# Side-chain substitutions in a minibinder against a DUF6879 domain-containing protein

The site on this DUF6879 domain-containing protein from Pseudonocardiaceae mixes leucine, alanine and proline with charged and amide side chains, spread over helices and loops. The chemical problem for the 71-residue minibinder was to cover the nonpolar patches without stranding the polar groups beside them. All structures and outcomes described here came from a structure prediction model, and real binding may differ.

Target sequence: MPELISGEAFSALFREFDSSAWRWEAQGTYNQPDEVEPWQRWRDGVPVLQDLDWLRPWLDEIQAATESGKVFQRVRMLTEPLTEYLRWQMEVTPANLAAGEEIWLLTQAAASRLGLPEHDFWIFDRMKVAVLHYGAQGLIGAEIVTEPATVARYEQWRKIACVEAVSYEDFVKT

Starting binder sequence: MRLSRERVREIVERLREFFDDRDFEEVDEVYRAISYGNRAVYYVRLRSGDTVSRYYVLFKDGELVIHLKLR

The two are predicted to dock like this:
Amino acid sequence: MPELISGEAFSALFREFDSSAWRWEAQGTYNQPDEVEPWQRWRDGVPVLQDLDWLRPWLDEIQAATESGKVFQRVRMLTEPLTEYLRWQMEVTPANLAAGEEIWLLTQAAASRLGLPEHDFWIFDRMKVAVLHYGAQGLIGAEIVTEPATVARYEQWRKIACVEAVSYEDFVKT
Amino acid sequence: MRLSRERVREIVERLREFFDDRDFEEVDEVYRAISYGNRAVYYVRLRSGDTVSRYYVLFKDGELVIHLKLR
Repeated sequence: MPELISGEAFSALFREFDSSAWRWEAQGTYNQPDEVEPWQRWRDGVPVLQDLDWLRPWLDEIQAATESGKVFQRVRMLTEPLTEYLRWQMEVTPANLAAGEEIWLLTQAAASRLGLPEHDFWIFDRMKVAVLHYGAQGLIGAEIVTEPATVARYEQWRKIACVEAVSYEDFVKT
Repeated sequence: MRLSRERVREIVERLREFFDDRDFEEVDEVYRAISYGNRAVYYVRLRSGDTVSRYYVLFKDGELVIHLKLR
């Protein structure tokens, strides 16, 4: 297994990029420890946007980055039908958009047809890839890749996904 | 978070443009859930007789760009 970064070293990536951060979200459900309680409160009927303390630090950081002109974007794979996790996240997403994050959606069928990877990753500044490794209790860590040929492969996947993805804004209109 | 009457009127006006072909009698609850600069999300509860519908609506630069119906 390659060396993985985690904790503060991983978190620092989101403060240290210069111009762009782009994410492929390939899983229909994530078992992140900090999402367990707010996800359960949503099941219990607590309105999502009255219950944002767990997410506020991320939203504030994203707003600061996007107000400075950086681009923060993700493409999220949607299962067919949506998992309960994704149904919850769709209600959270307006808060991310308010902070300036761009969120795009791609169906599972389209992702398969396009040959997009089944693993998650970030691309920073179109030159540094963080390949995410998940376990039973959420993110284990990220493998950092800067070798040019490998980065070019991930950039190709980004371009392919971006052609087919639909913005959250357009998706919810239908 | 409490909104001015003028702001509530503006939100209701934009909602009526969207819901023009839908039956609702009043907006019985509106509040600002979160805001960052020129972007804000509001919670909105619409009533028509005994029927209640709930939405998050996102405004950007004063324009309604998202309306998400809540379960």

Each round altered the parent sequence, meaning the best design up to that point, and was compared with it. Substitutions always refer to the binder.

## Round 1: F18R, R32L and K69E

F18 in helix 1, R32 in strand 1 and K69 in strand 4 had no persistent contact with the target. The triple variant scored above the starting design and became the parent sequence. R18 grazed target K173, while L32 and E69 stayed clear of the interface, so the contacts did not explain the gain.

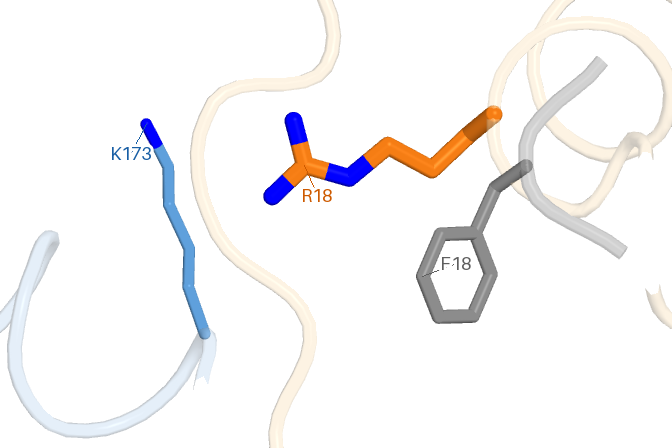
F18R is shown near target K173, with the old side chain in gray, the new one in orange and target residues in blue. Each close-up shows one of several predicted models, with close polar atoms joined by dashes; the text follows the consensus of the predictions, so the two can differ.

## Round 2: I34R, V41F and I66L

Binder I34 (strand 1) lay against target L52 and R56, V41 (strand 2) against L49 and P94, and I66 (strand 4) against Y168 and E169. Predicted binding was far weaker with the three substitutions, and they were discarded. The binder could not be placed reliably. Charge repulsion from target R56 or crowding by the phenylalanine was plausible, but neither was isolated.

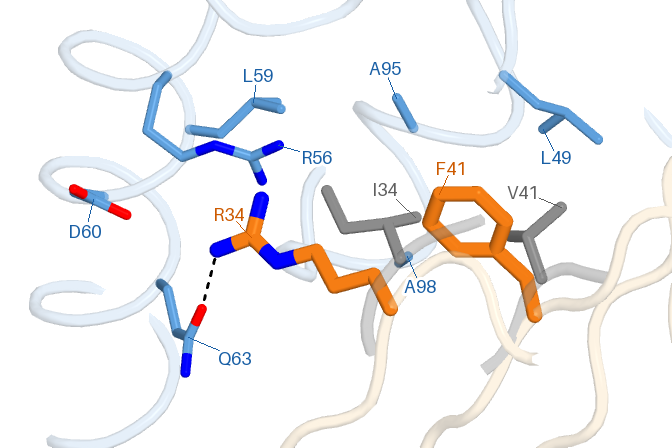
I34R and V41F are shown with target L49, R56, L59, D60, Q63, A95 and A98.

## Round 3: Y56R and L70E

Y56, in strand 3, hydrogen-bonded to the backbone of target V48 and L49 and rested on L49; loop residue L70 touched target E91. This pair was far inferior by the score and was dropped. No dependable binding geometry emerged. Losing the tyrosine and placing a carboxylate near target E91 may each have contributed.

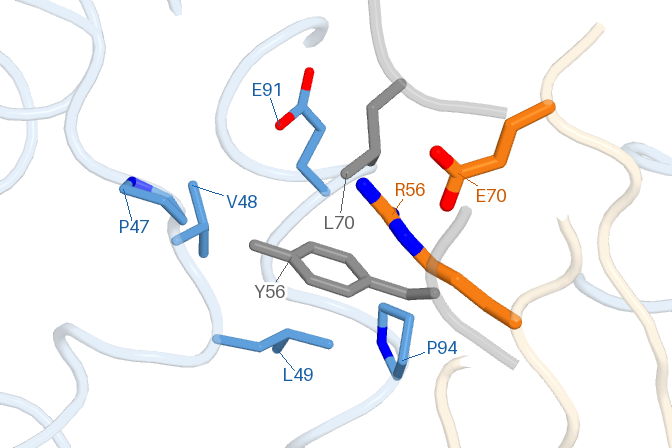
Y56R and L70E are shown with target P47, V48, L49, E91 and P94.

## Round 4: V41Y

Binder V41 sat against target L49 and P94. Tyrosine here scored far below the parent sequence, so valine stayed. Y41 met target P94 and A98 but left L49. Binder E29 and Y43 gained contacts around target Q50, whereas L58 lost target L97 and A98, and L68 lost E91. The large ring probably shifted the sheet away from its fit against the target.

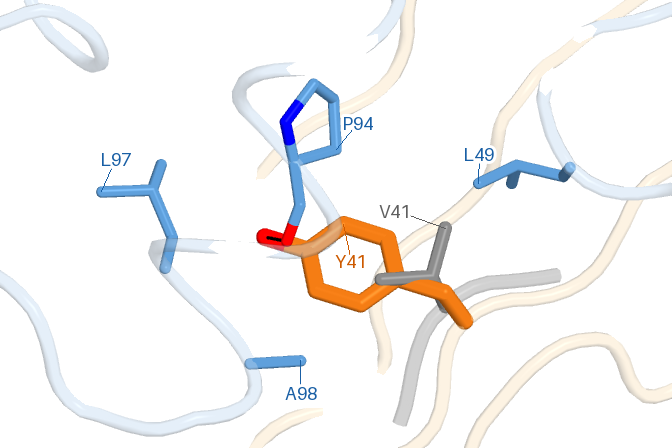
V41Y is shown with target L49, P94, L97 and A98.

## Round 5: L3I and I66G

Loop residue L3 made no lasting target contact, while I66 lay on target Y168 and E169. The variant had weaker predicted binding and was not kept. Neither new residue engaged the target; binder R39 reached target G100, and L58 lost A98. Removing the isoleucine's packing surface, with glycine perhaps loosening the strand, was the likelier cause, although L3I was not tested separately.

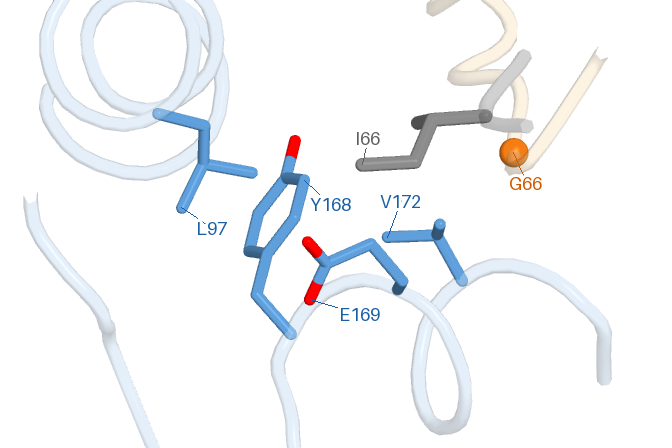
I66G is shown with target L97, Y168, E169 and V172.

## Round 6: R18Q

Binder R18 only brushed target K173. With glutamine the score was essentially unchanged, and the parent sequence was retained. Q18 had no regular target contact, while binder Y56 picked up target E91. The arginine's marginal contact therefore seemed dispensable.

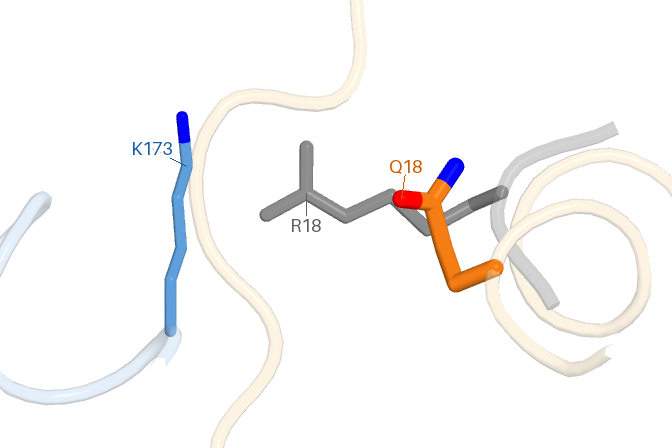
R18Q is shown with target K173.

## Round 7: Y56F

This substitution removed only the hydroxyl through which binder Y56 bonded to the backbone of target V48 and L49, keeping the ring that lay on L49. Predicted binding became far weaker, and tyrosine was retained. F56 contacted target V48, L49, E91 and P94, but made no hydrogen bond. Broad ring packing evidently could not replace a directional bond to the target loop.

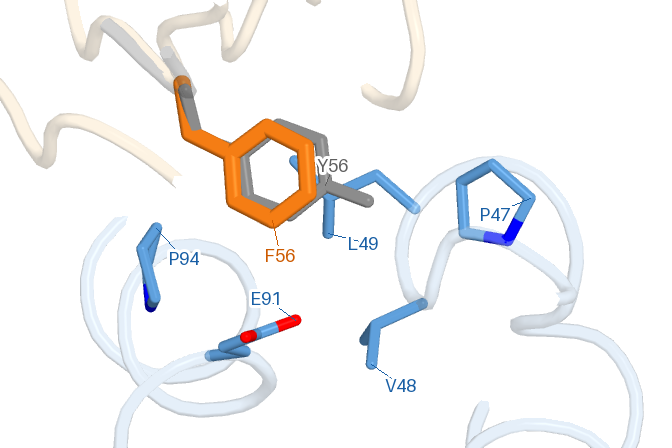
Y56F is shown with target P47, V48, L49, E91 and P94.

## Round 8: R39Y

R39, in strand 2, lay against target A98 and hydrogen-bonded to its backbone. The tyrosine variant was far inferior by the score and was rejected. Y39 still touched A98, without the bond, and binder L58 exchanged target A98 for P94. A flexible cation probably suited this helix end, with its free carbonyls, better than a rigid ring did.

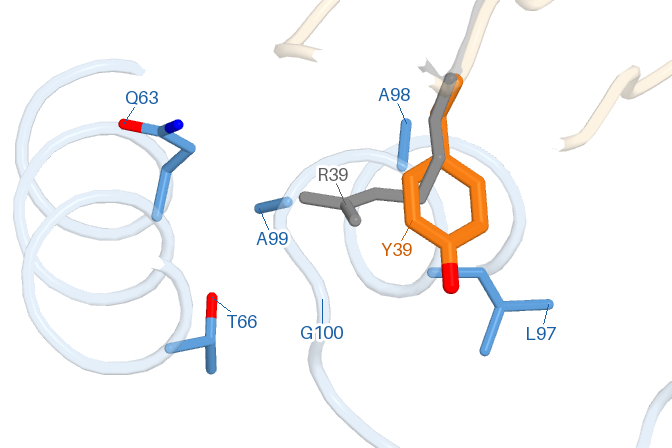
R39Y is shown with target Q63, T66, L97, A98, A99 and G100.

## Round 9: I34L and H67A

Binder I34 contacted target L52 and R56, and H67, in strand 4, skimmed target V172. Together the substitutions scored above the parent sequence, and both were carried forward. L34 lay against target L52, L59 and A95, while A67 had no sustained contact. Binder E29 gained a hydrogen bond to target Q50 and Y43 met P47 and L49, although Y56 lost its bond to L49. Leucine may have seated the sheet better on this nonpolar patch, but its effect could not be separated from that of H67A.

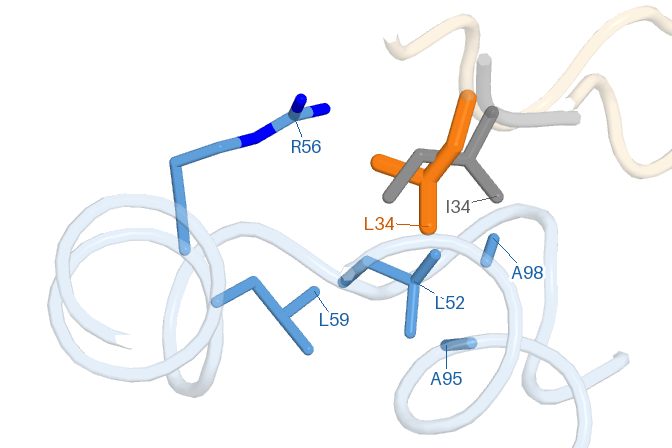
I34L is shown with target L52, R56, L59, A95 and A98.

## Round 10: R39I and V41I

By this stage binder R39 touched target A98 without a hydrogen bond, and V41 contacted target L49 and A98. The double isoleucine variant scored below the parent sequence and was set aside. I39 kept A98, and I41 met L49 and P94. Binder Y56 regained its bond to target L49 and R71 engaged target W42 and E91, but E29 lost its bond to Q50, L34 lost L59 and Y43 lost L49. The sheet appeared to have shifted unfavorably, through either substitution or both.

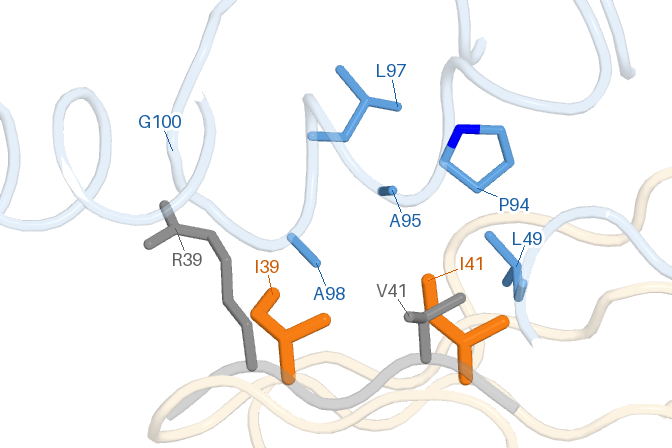
V41I and R39I are shown with target L49, P94, A95, L97, A98 and G100.

## Round 11: R18L, E29Q and Y56W

Binder R18 touched target K173, and E29, in strand 1, hydrogen-bonded to target Q50. Y56 bonded to the backbone of target V48 and lay among V48, L49, E91 and P94. Predicted binding was far weaker for this combination, which was discarded. L18 left the target, Q29 preserved the Q50 bond, and W56 kept only its packing against L49 and P94; binder L68 also lost target E91. Given round 7, the missing tyrosine hydroxyl was the most likely cause.

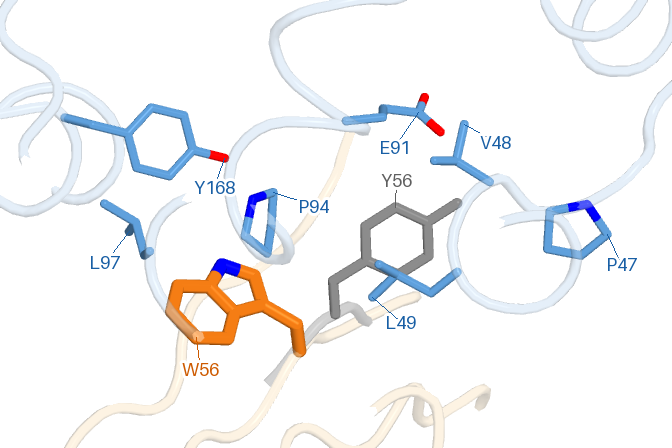
Y56W is shown with target P47, V48, L49, E91, P94, L97 and Y168.

## Round 12: L34A, R39Y and L58W

Binder L34 covered target L52, L59 and A95, R39 touched A98, and L58, in strand 3, rested on L97 and A98. The result scored far below the parent sequence, which stood. Its position on the target was too uncertain to assign contacts. R39Y had already been costly alone, and tryptophan may have added crowding, but the individual effects were unresolved.

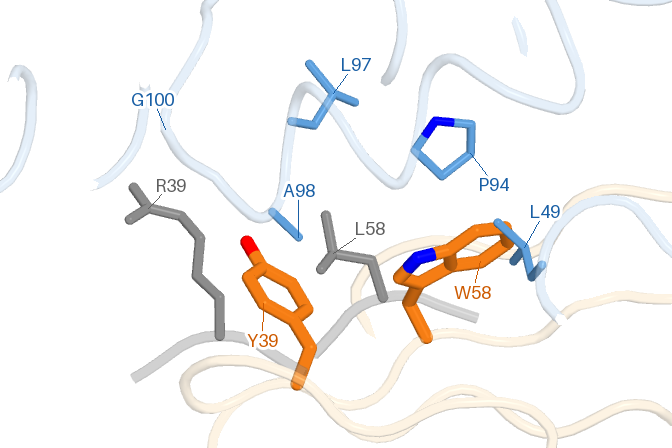
L58W and R39Y are shown with target L49, P94, L97, A98 and G100.

## Round 13: L70V

L70, in the binder's terminal loop, lay against target E91. Valine proved superior by the score and entered the parent sequence. V70 touched the same glutamate, so the contacts offered no explanation. A shorter side chain may simply have been easier to accommodate.

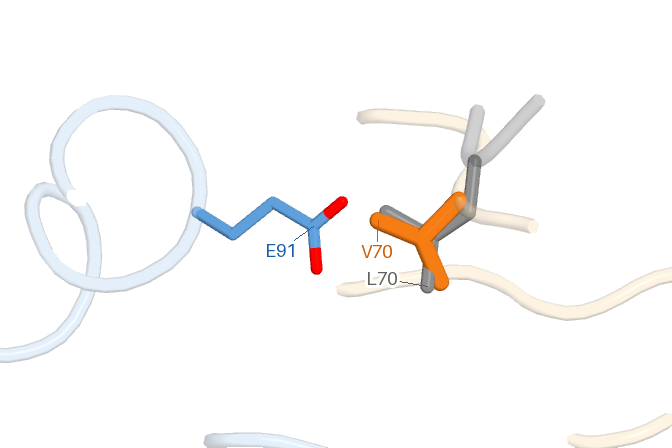
L70V is shown with target E91.

## Round 14: L34G

Glycine removed the binder side chain that covered target L52, L59 and A95. The variant scored about level with the parent sequence, and leucine was kept. G34 made no consistent contact, binder V41 gained target P94, and Y36 lost its hydrogen bond to target D60. This tolerance suggested that packing at position 34 was not essential, and cautioned against crediting leucine for round 9 or blaming alanine for round 12.

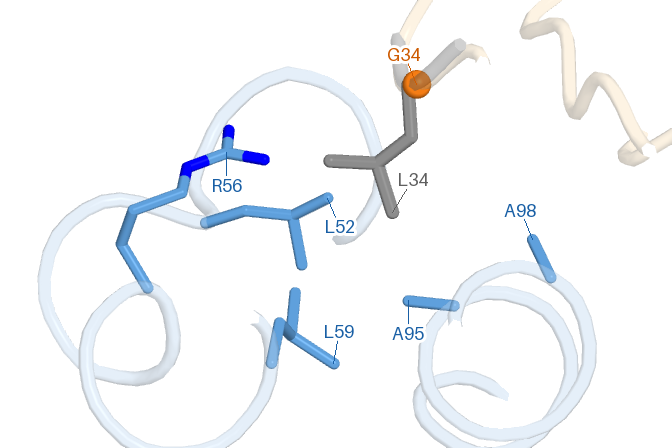
L34G is shown with target L52, R56, L59, A95 and A98.

## Round 15: A33Q and Y42R

A33, in strand 1, lay against target L49, which Y42, in strand 2, only grazed. The pair was far inferior by the score and was not adopted. Q33 still touched L49, whereas R42 stayed off the target. Binder V41 gained target P94, but E29 and Y31 lost their contacts with Q50, and L34 lost L59. Glutamine may have pushed strand 1 away from the target loop, or arginine may have disturbed the sheet.

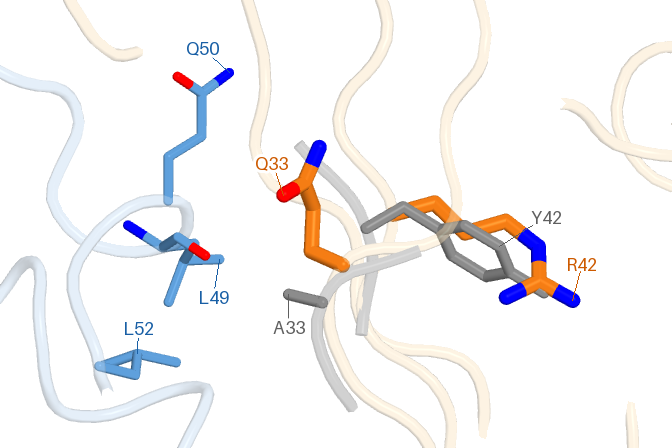
A33Q and Y42R are shown with target L49, Q50 and L52.

## Final design

The best design was that of round 13, carrying F18R, R32L, I34L, H67A, K69E and L70V. It scored far above the starting design, and its interface was predicted with confidence.

Final binder sequence: MRLSRERVREIVERLRERFDDRDFEEVDEVYLALSYGNRAVYYVRLRSGDTVSRYYVLFKDGELVIALEVR

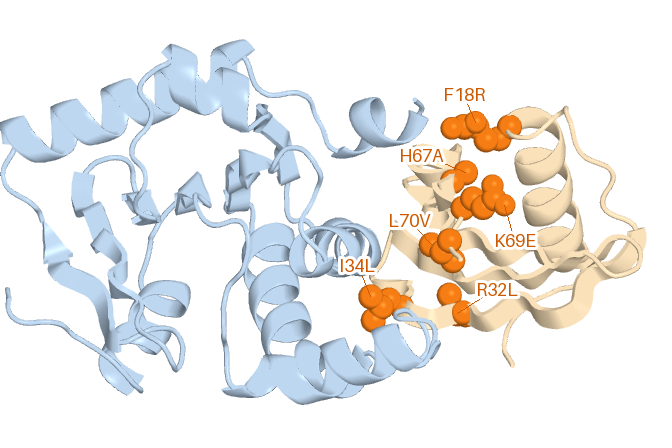
The final complex is shown with the target in pale blue, the binder in pale orange and side chains that differ from the start as orange spheres.

## What the predictions favored at this site

The predictions favored a sheet combining compact nonpolar side chains with well-placed polar groups. The clearest preference was tyrosine at binder position 56, bonded to the backbone of target V48. Valine was preferred at 41, against target L49 and A98, and arginine at 39, beside A98. Valine also outscored leucine at 70, next to target E91.

Binder A33 on target L49, L58 on L97 and A98, and I66 on L97, Y168 and E169 supplied further packing, although each was replaced only in combination. Position 34 accepted leucine or glycine. The interface was completed by binder E29, Y31 and Y43 around target Q50, Y36 bonded to D60, and L68 on V172, none of which was varied alone.

The predictions argued against removing the hydroxyl at binder position 56 and against tyrosine at 39 or 41. Less certainly, they disfavored glycine at 66, bulkier residues at 33 and 58, arginine at 34 and glutamate at 70.